# Charge and packing at the surface of a DnaJ-like target

The site on this target, dnaJ homolog subfamily C member 24-like from Cynipoidea, poses a mixed chemical problem. Glutamates and aspartates are spread across its loops, strands and a helix, with nonpolar side chains among them, so a binder must accommodate both negative charge and greasy surface.

Target sequence: MSVKDFYEILGCSEEATHEDLKSAFHKLILKSHPDKVQDSNKDAVEFHQIQEAWNVLSKPESRKLYDVERKQTKLEEESIVVLARITSDELYPKNEELAYQCRCGSEYIVDKEDLQNYEQFYVACDECTFYISVKVNKNSLNHSSSDSFGT

The starting design is an 89-residue minibinder: SREARRRARRRKRMTRRLGMLLFRKYMEEFGADEEAFERFREATRDVFENLPDDFTVDELKDKVLKEMPEEYREIIEFVFPKLKDLLGQ

All structures and binding changes described here are computed, and none is measured in the laboratory. Each variant carries one or two swaps in the binder and is compared with the template, the best design up to that point.

## Binder helix 1

The first swap is Leu21Asp, at a leucine that rests against target Leu75, Glu76 and Thr129. If the binder takes it on, its predicted engagement with the target is severely impaired. No reliable bound arrangement emerges. A short carboxylate probably gives up nonpolar contact while bringing negative charge close to target Glu76.

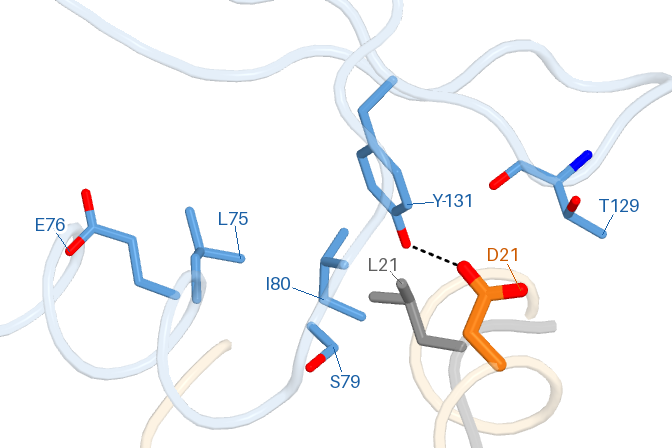
Leu21Asp near target Leu75, Glu76, Thr129 and Tyr131, with the old side chain in gray, the new one in orange and target residues in blue. Here and below, any dashes link polar atoms that lie close in one sampled model; some don't hold up in repeat predictions, and the text doesn't count them.

Arg17Ser removes an arginine that forms a salt bridge with target Glu76. After this swap, the predicted affinity is far lower, and the model cannot place the binder with confidence. Serine presumably has neither the reach nor the charge to pair with the acids here.

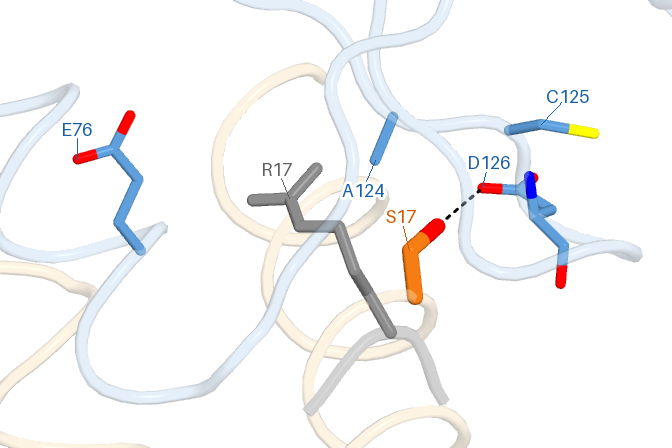
Arg17Ser with target Glu76, Ala124 and Asp126.

Leu22Ala shortens a side chain that lies against target Leu75. It yields a looser predicted binder, again with uncertain placement. A methyl group is probably too small to maintain the leucine-to-leucine contact.

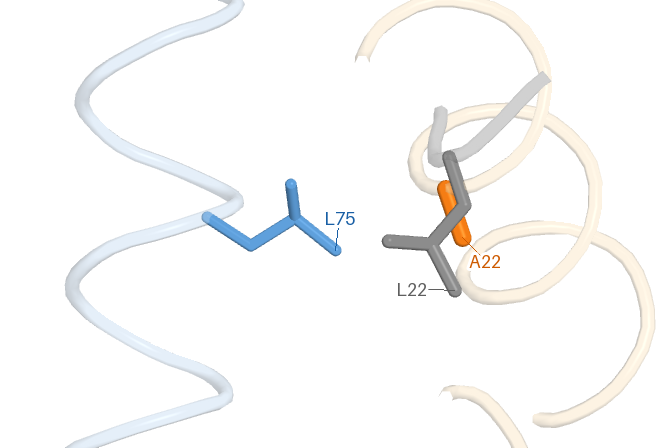
Leu22Ala beside target Leu75.

Leu21Lys returns to the leucine that touches target Leu75, Glu76 and Thr129. This variant is predicted to bind about as well as the template. Lysine keeps those contacts, reaches target Tyr131, and hydrogen bonds to that tyrosine and to the backbone of target Glu76 and Ser79. The cost of partly burying a charge may cancel these gains.

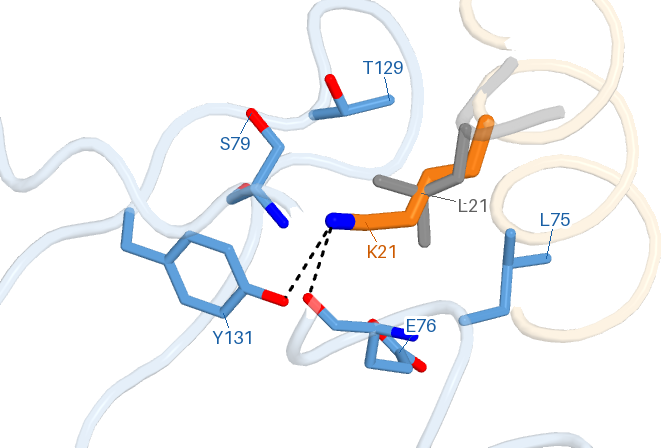
Leu21Lys among target Leu75, Glu76, Ser79, Thr129 and Tyr131.

The same leucine is next altered by Leu21Met. The binder's predicted grip is thereby tightened, and this variant becomes the template. Methionine retains the old contacts and extends to target Ser79 and Tyr131, while binder Arg17 gains contact with target Asp126. Methionine appears to offer the reach of lysine without a charge to bury.

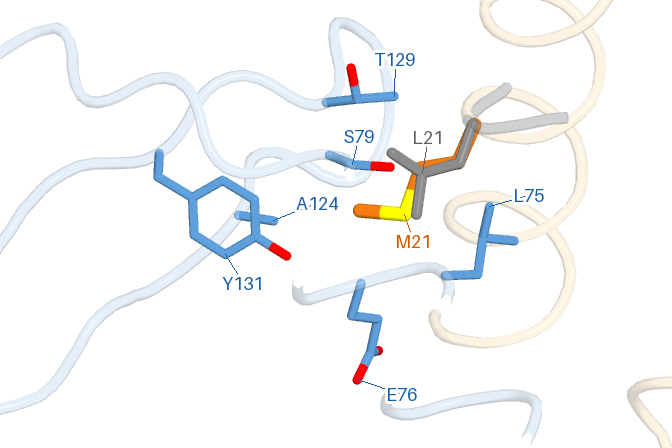
Leu21Met among target Leu75, Glu76, Ser79, Thr129 and Tyr131.

Arg13His replaces an arginine that forms salt bridges with target Glu97 and Asp126 and lies against target Ile109. In the prediction, this variant falls far short of the template, and its position on the target is unresolved. Histidine, shorter and mostly neutral, is unlikely to span the two acids.

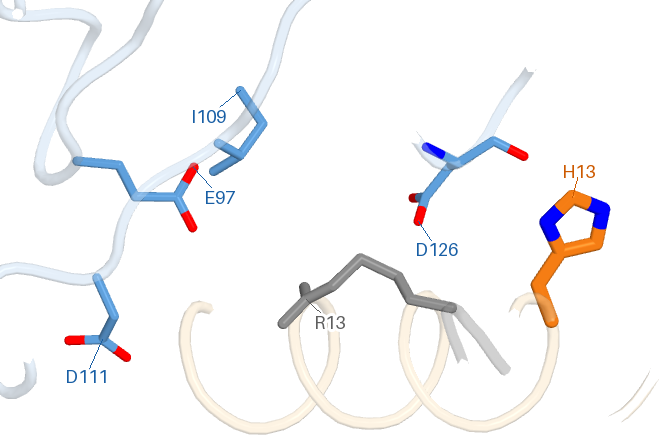
Arg13His with target Glu97, Ile109, Asp111 and Asp126.

## Binder helix 3

Lys63Ala changes a residue with no persistent contact to the target. With this swap, engagement is expected to be greatly impaired. Alanine makes no steady contact either, but binder Arg16 and Met20 lose their packing against target Glu127 in favor of neighboring residues, and binder Arg17 loses its packing against target Asp126. The effect seems indirect, perhaps through the fold or the loss of positive charge.

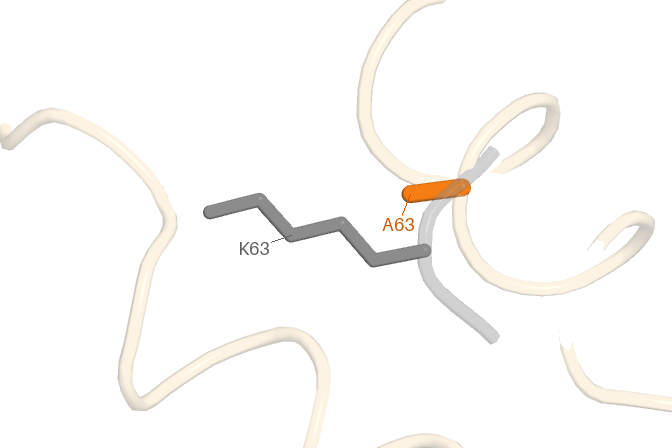
Lys63Ala, with no target residue near enough to be drawn.

Lys61Leu concerns another lysine that does not steadily touch the target. After the swap, the computed affinity is much lower. Leucine also stays clear of the target, while binder Arg16, Arg17 and Lys25 lose packing against target Glu127, Asp126 and Glu78, respectively. Reduced positive charge could again contribute, though local contacts offer no explanation.

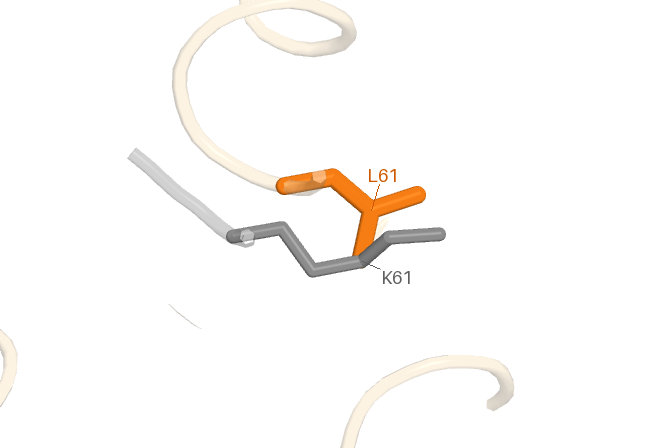
Lys61Leu, with no target residue within drawing range.

## Binder helices 2 and 4, and the far end of helix 1

Phe37Ile replaces a ring in helix 2 that sits against target Cys128. It yields a far looser predicted binder, for which no dependable complex is found. The shorter, branched isoleucine may fail to reach the cysteine or may fit poorly within the binder.

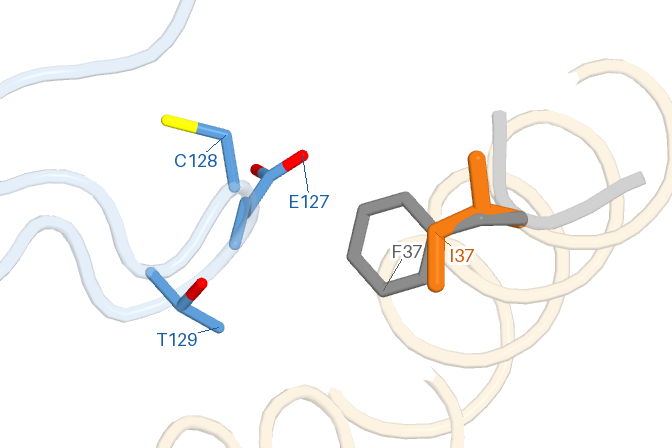
Ile37 of the Phe37Ile variant, laid onto the earlier design's pose, with target Glu127, Cys128 and Thr129.

Ile76Val and Leu86Val come together in helix 4. Binder Ile76 has no steady target contact, whereas binder Leu86 touches target Lys71 and hydrogen bonds through its backbone to target Gln72. This variant is predicted to bind much worse. Val86 keeps the hydrogen bond and packs against Gln72 instead of Lys71, and binder Arg17, Lys25 and Phe37 each lose packing on the target. The loss cannot be assigned to either swap alone.

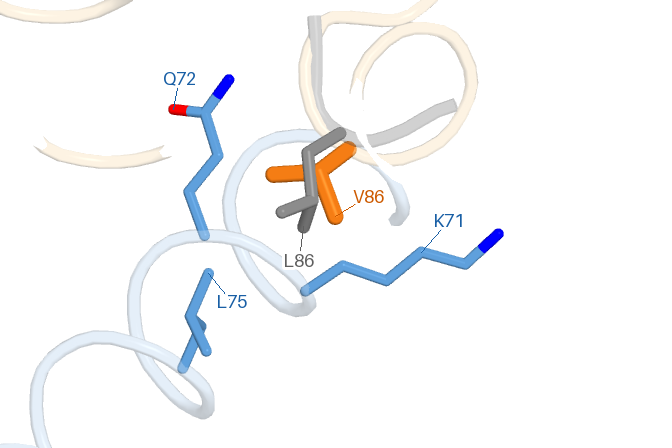
Leu86Val, from the variant with Ile76Val, beside target Lys71, Gln72 and Leu75.

The binder is next altered by Glu28Lys and Leu86Val, pairing the same leucine swap with one at a helix 1 glutamate that has no lasting target contact. Its modelled grip is tightened, and both swaps enter the template. Val86 now touches both target Lys71 and Gln72 and keeps its hydrogen bond, while binder Leu18 gains contact with target Leu75. Lys28 makes no steady contact, but its charge may suit the acidic surface. Neither swap is isolated, although the two Val86 variants together suggest that the accompanying swap matters.

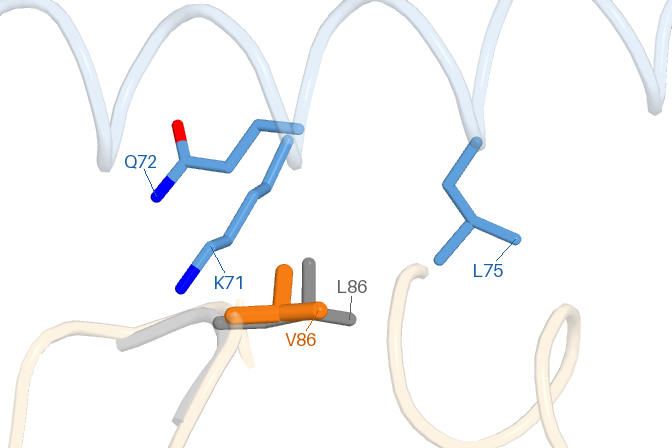
Leu86Val, from the variant with Glu28Lys, beside target Lys71, Gln72 and Leu75.

## The target's acidic loops

Arg16Tyr is combined with Phe37Met. Binder Arg16 lies against target Asp126 and forms a salt bridge with target Glu127, and binder Phe37 touches target Cys128. The variant is predicted to underperform the template by a wide margin, and it finds no well-defined placement. Loss of the salt bridge, the ring or both could be responsible.

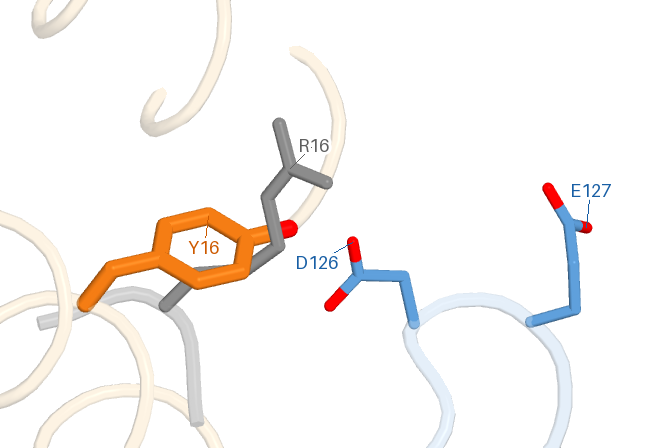
Arg16Tyr, from the variant with Phe37Met, beside target Asp126 and Glu127.

Arg6Tyr and Arg16Glu replace arginines that pair with target Glu96 and Glu127, respectively. If the binder takes on both, its predicted engagement is heavily impaired. The model settles on no trustworthy complex. Tyrosine cannot form a salt bridge and glutamate would probably repel the acidic loop, but their shares of the loss are unknown.

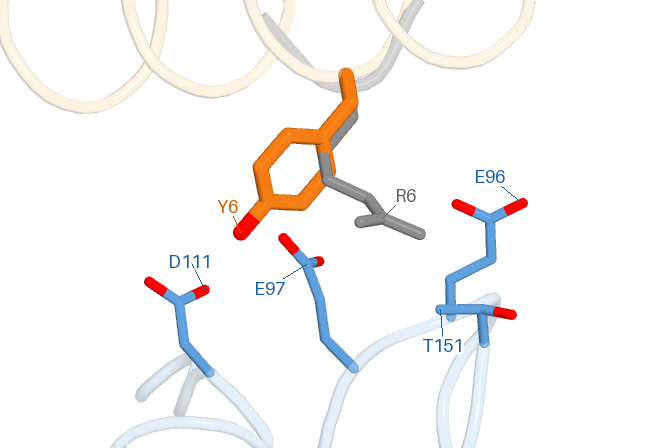
Tyr6 of the Arg6Tyr and Arg16Glu variant, laid onto the earlier design's pose, with target Glu96, Glu97 and Asp111.

Arg41Leu removes a helix 2 arginine that packs against target Glu127 and forms a salt bridge with it. Afterward, the predicted affinity is far lower. Leucine only grazes target Cys128, the binder shifts, and binder Arg2, Arg9 and Arg10 lose their salt bridges to target Glu96 and Asp111. Arg41 may therefore help set the orientation of the whole binder.

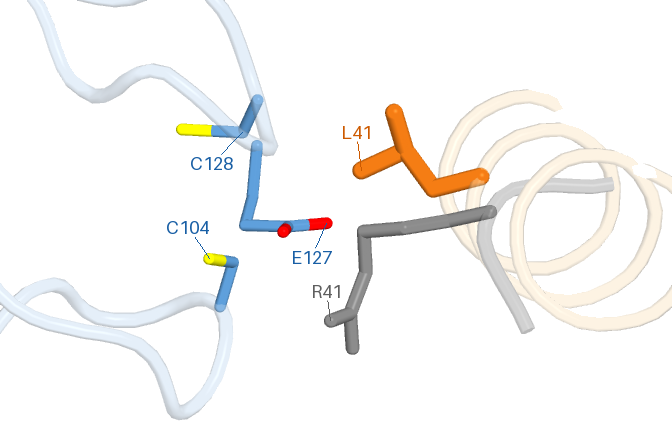
Arg41Leu with target Cys104, Glu127 and Cys128.

## The target's helix and cysteine-bearing loops

Met21Leu and Val86Leu restore two starting residues while keeping binder Lys28. In the template, binder Met21 reaches from target Leu75 to Ser79 and Tyr131, and binder Val86 touches target Lys71 and Gln72. The pair yields a much looser predicted binder. Leu21 no longer reaches Ser79 or Tyr131, Leu86 loses its packing on Gln72, and the distant salt bridges of binder Arg2, Arg9 and Arg10 disappear. This agrees with the earlier gain from methionine and suggests that Lys28 alone is insufficient.

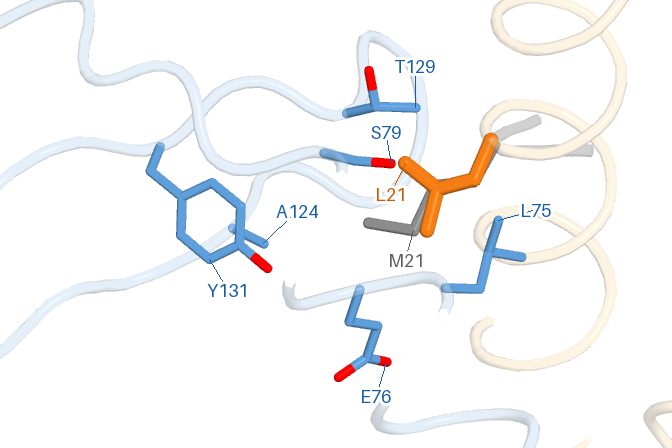
Met21Leu, from the variant with Val86Leu, among target Leu75, Ser79, Thr129 and Tyr131.

Arg41Asp reverses the charge of the helix 2 arginine paired with target Glu127. This variant is predicted to bind far worse, with no convincing bound arrangement. An attraction has probably become a repulsion.

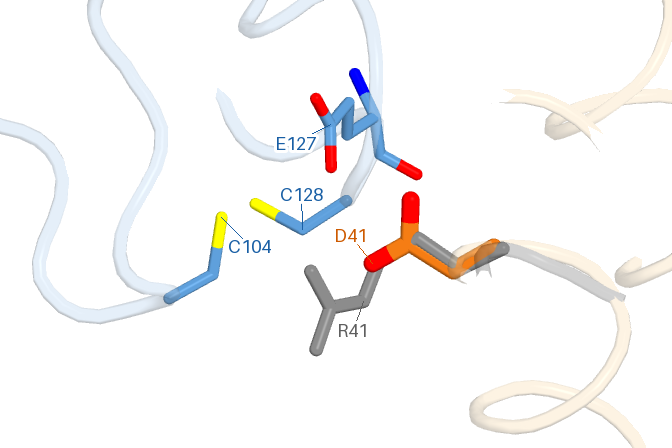
Asp41 of the Arg41Asp variant, laid onto the earlier design's pose, with target Cys104, Glu127 and Cys128.

The same partner of target Glu127 is then altered by Arg41Met. The computed grip is greatly loosened. Methionine settles against target Cys104 and Cys128, and binder Glu34 pairs with target Arg103, but binder Arg2, Arg9 and Arg10 again lose their salt bridges. Taken with leucine and aspartate, this suggests that position 41 needs positive charge, for which length and nonpolar contact do not substitute.

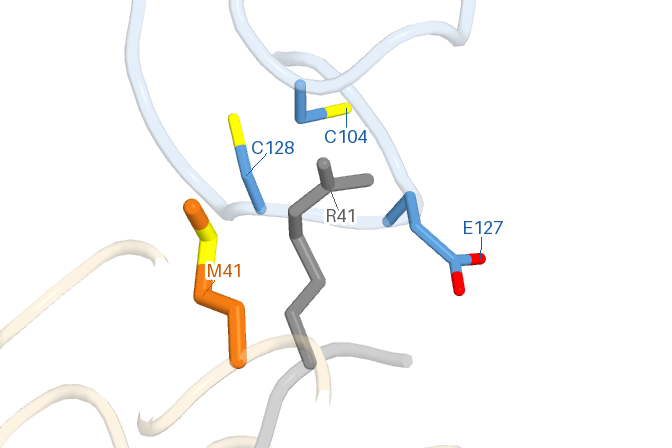
Arg41Met with target Cys104, Glu127 and Cys128.

Leu18Tyr enlarges a helix 1 residue that rests on target Gln72 and Leu75. The variant is predicted to outbind the template and replaces it. Tyrosine keeps those contacts and adds both packing and a hydrogen bond with target Glu76, while binder Val86 gains contact with target Leu75. A ring tipped with a hydroxyl plausibly suits a spot where nonpolar surface borders an acid.

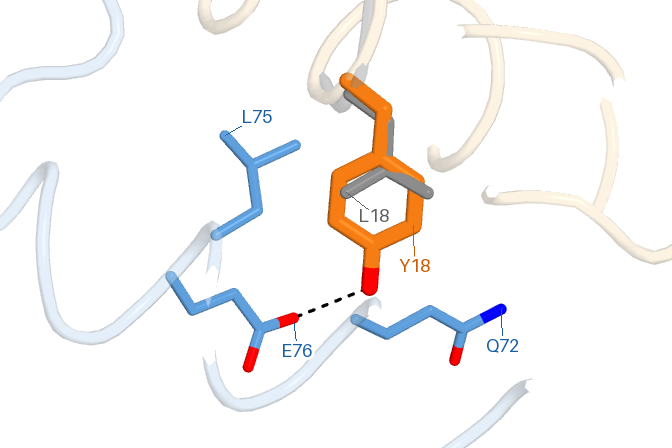
Leu18Tyr against target Gln72, Leu75 and Glu76.

## The interface as a whole

The best design carries Leu18Tyr, Leu21Met, Glu28Lys and Leu86Val. Its interface is modelled with confidence, and it is predicted to bind far better than the starting design.

Final sequence: SREARRRARRRKRMTRRYGMMLFRKYMKEFGADEEAFERFREATRDVFENLPDDFTVDELKDKVLKEMPEEYREIIEFVFPKLKDVLGQ

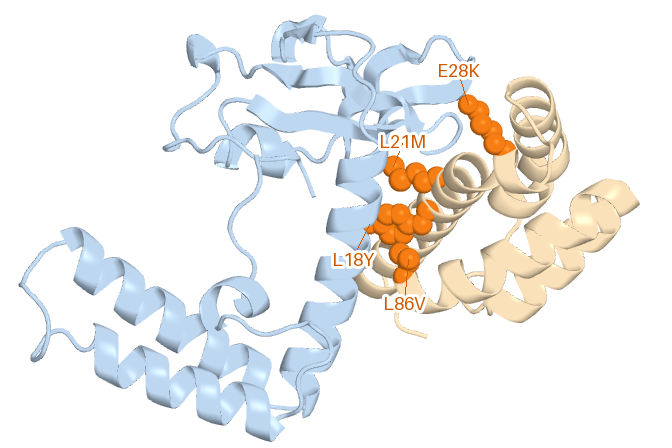
The final complex, with the target in pale blue, the binder in pale orange and the side chains that differ from the start as orange spheres.

The predictions favor long, positive side chains facing the target's acids. Single swaps support binder Arg13 at target Glu97 and Asp126, binder Arg41 at target Glu127, and binder Arg17, which pairs with target Glu76 at the start and Asp126 at the end. Binder Arg6 and Arg16 also form salt bridges but are changed only alongside other residues. Binder Lys61 and Lys63 appear worth keeping despite their lack of steady contact.

Around target Leu75, the predictions favor substantial, uncharged side chains on the binder: tyrosine at 18 to hydrogen bond with target Glu76, methionine at 21 to reach target Ser79 and Tyr131, and leucine over alanine at 22. Binder Phe37 is preferred to isoleucine against target Cys128, and binder Val86 is favored only in company with Lys28. They argue against placing acids opposite the target's acids, shortening the nonpolar contacts of helix 1, and trading an arginine salt bridge for hydrophobic packing.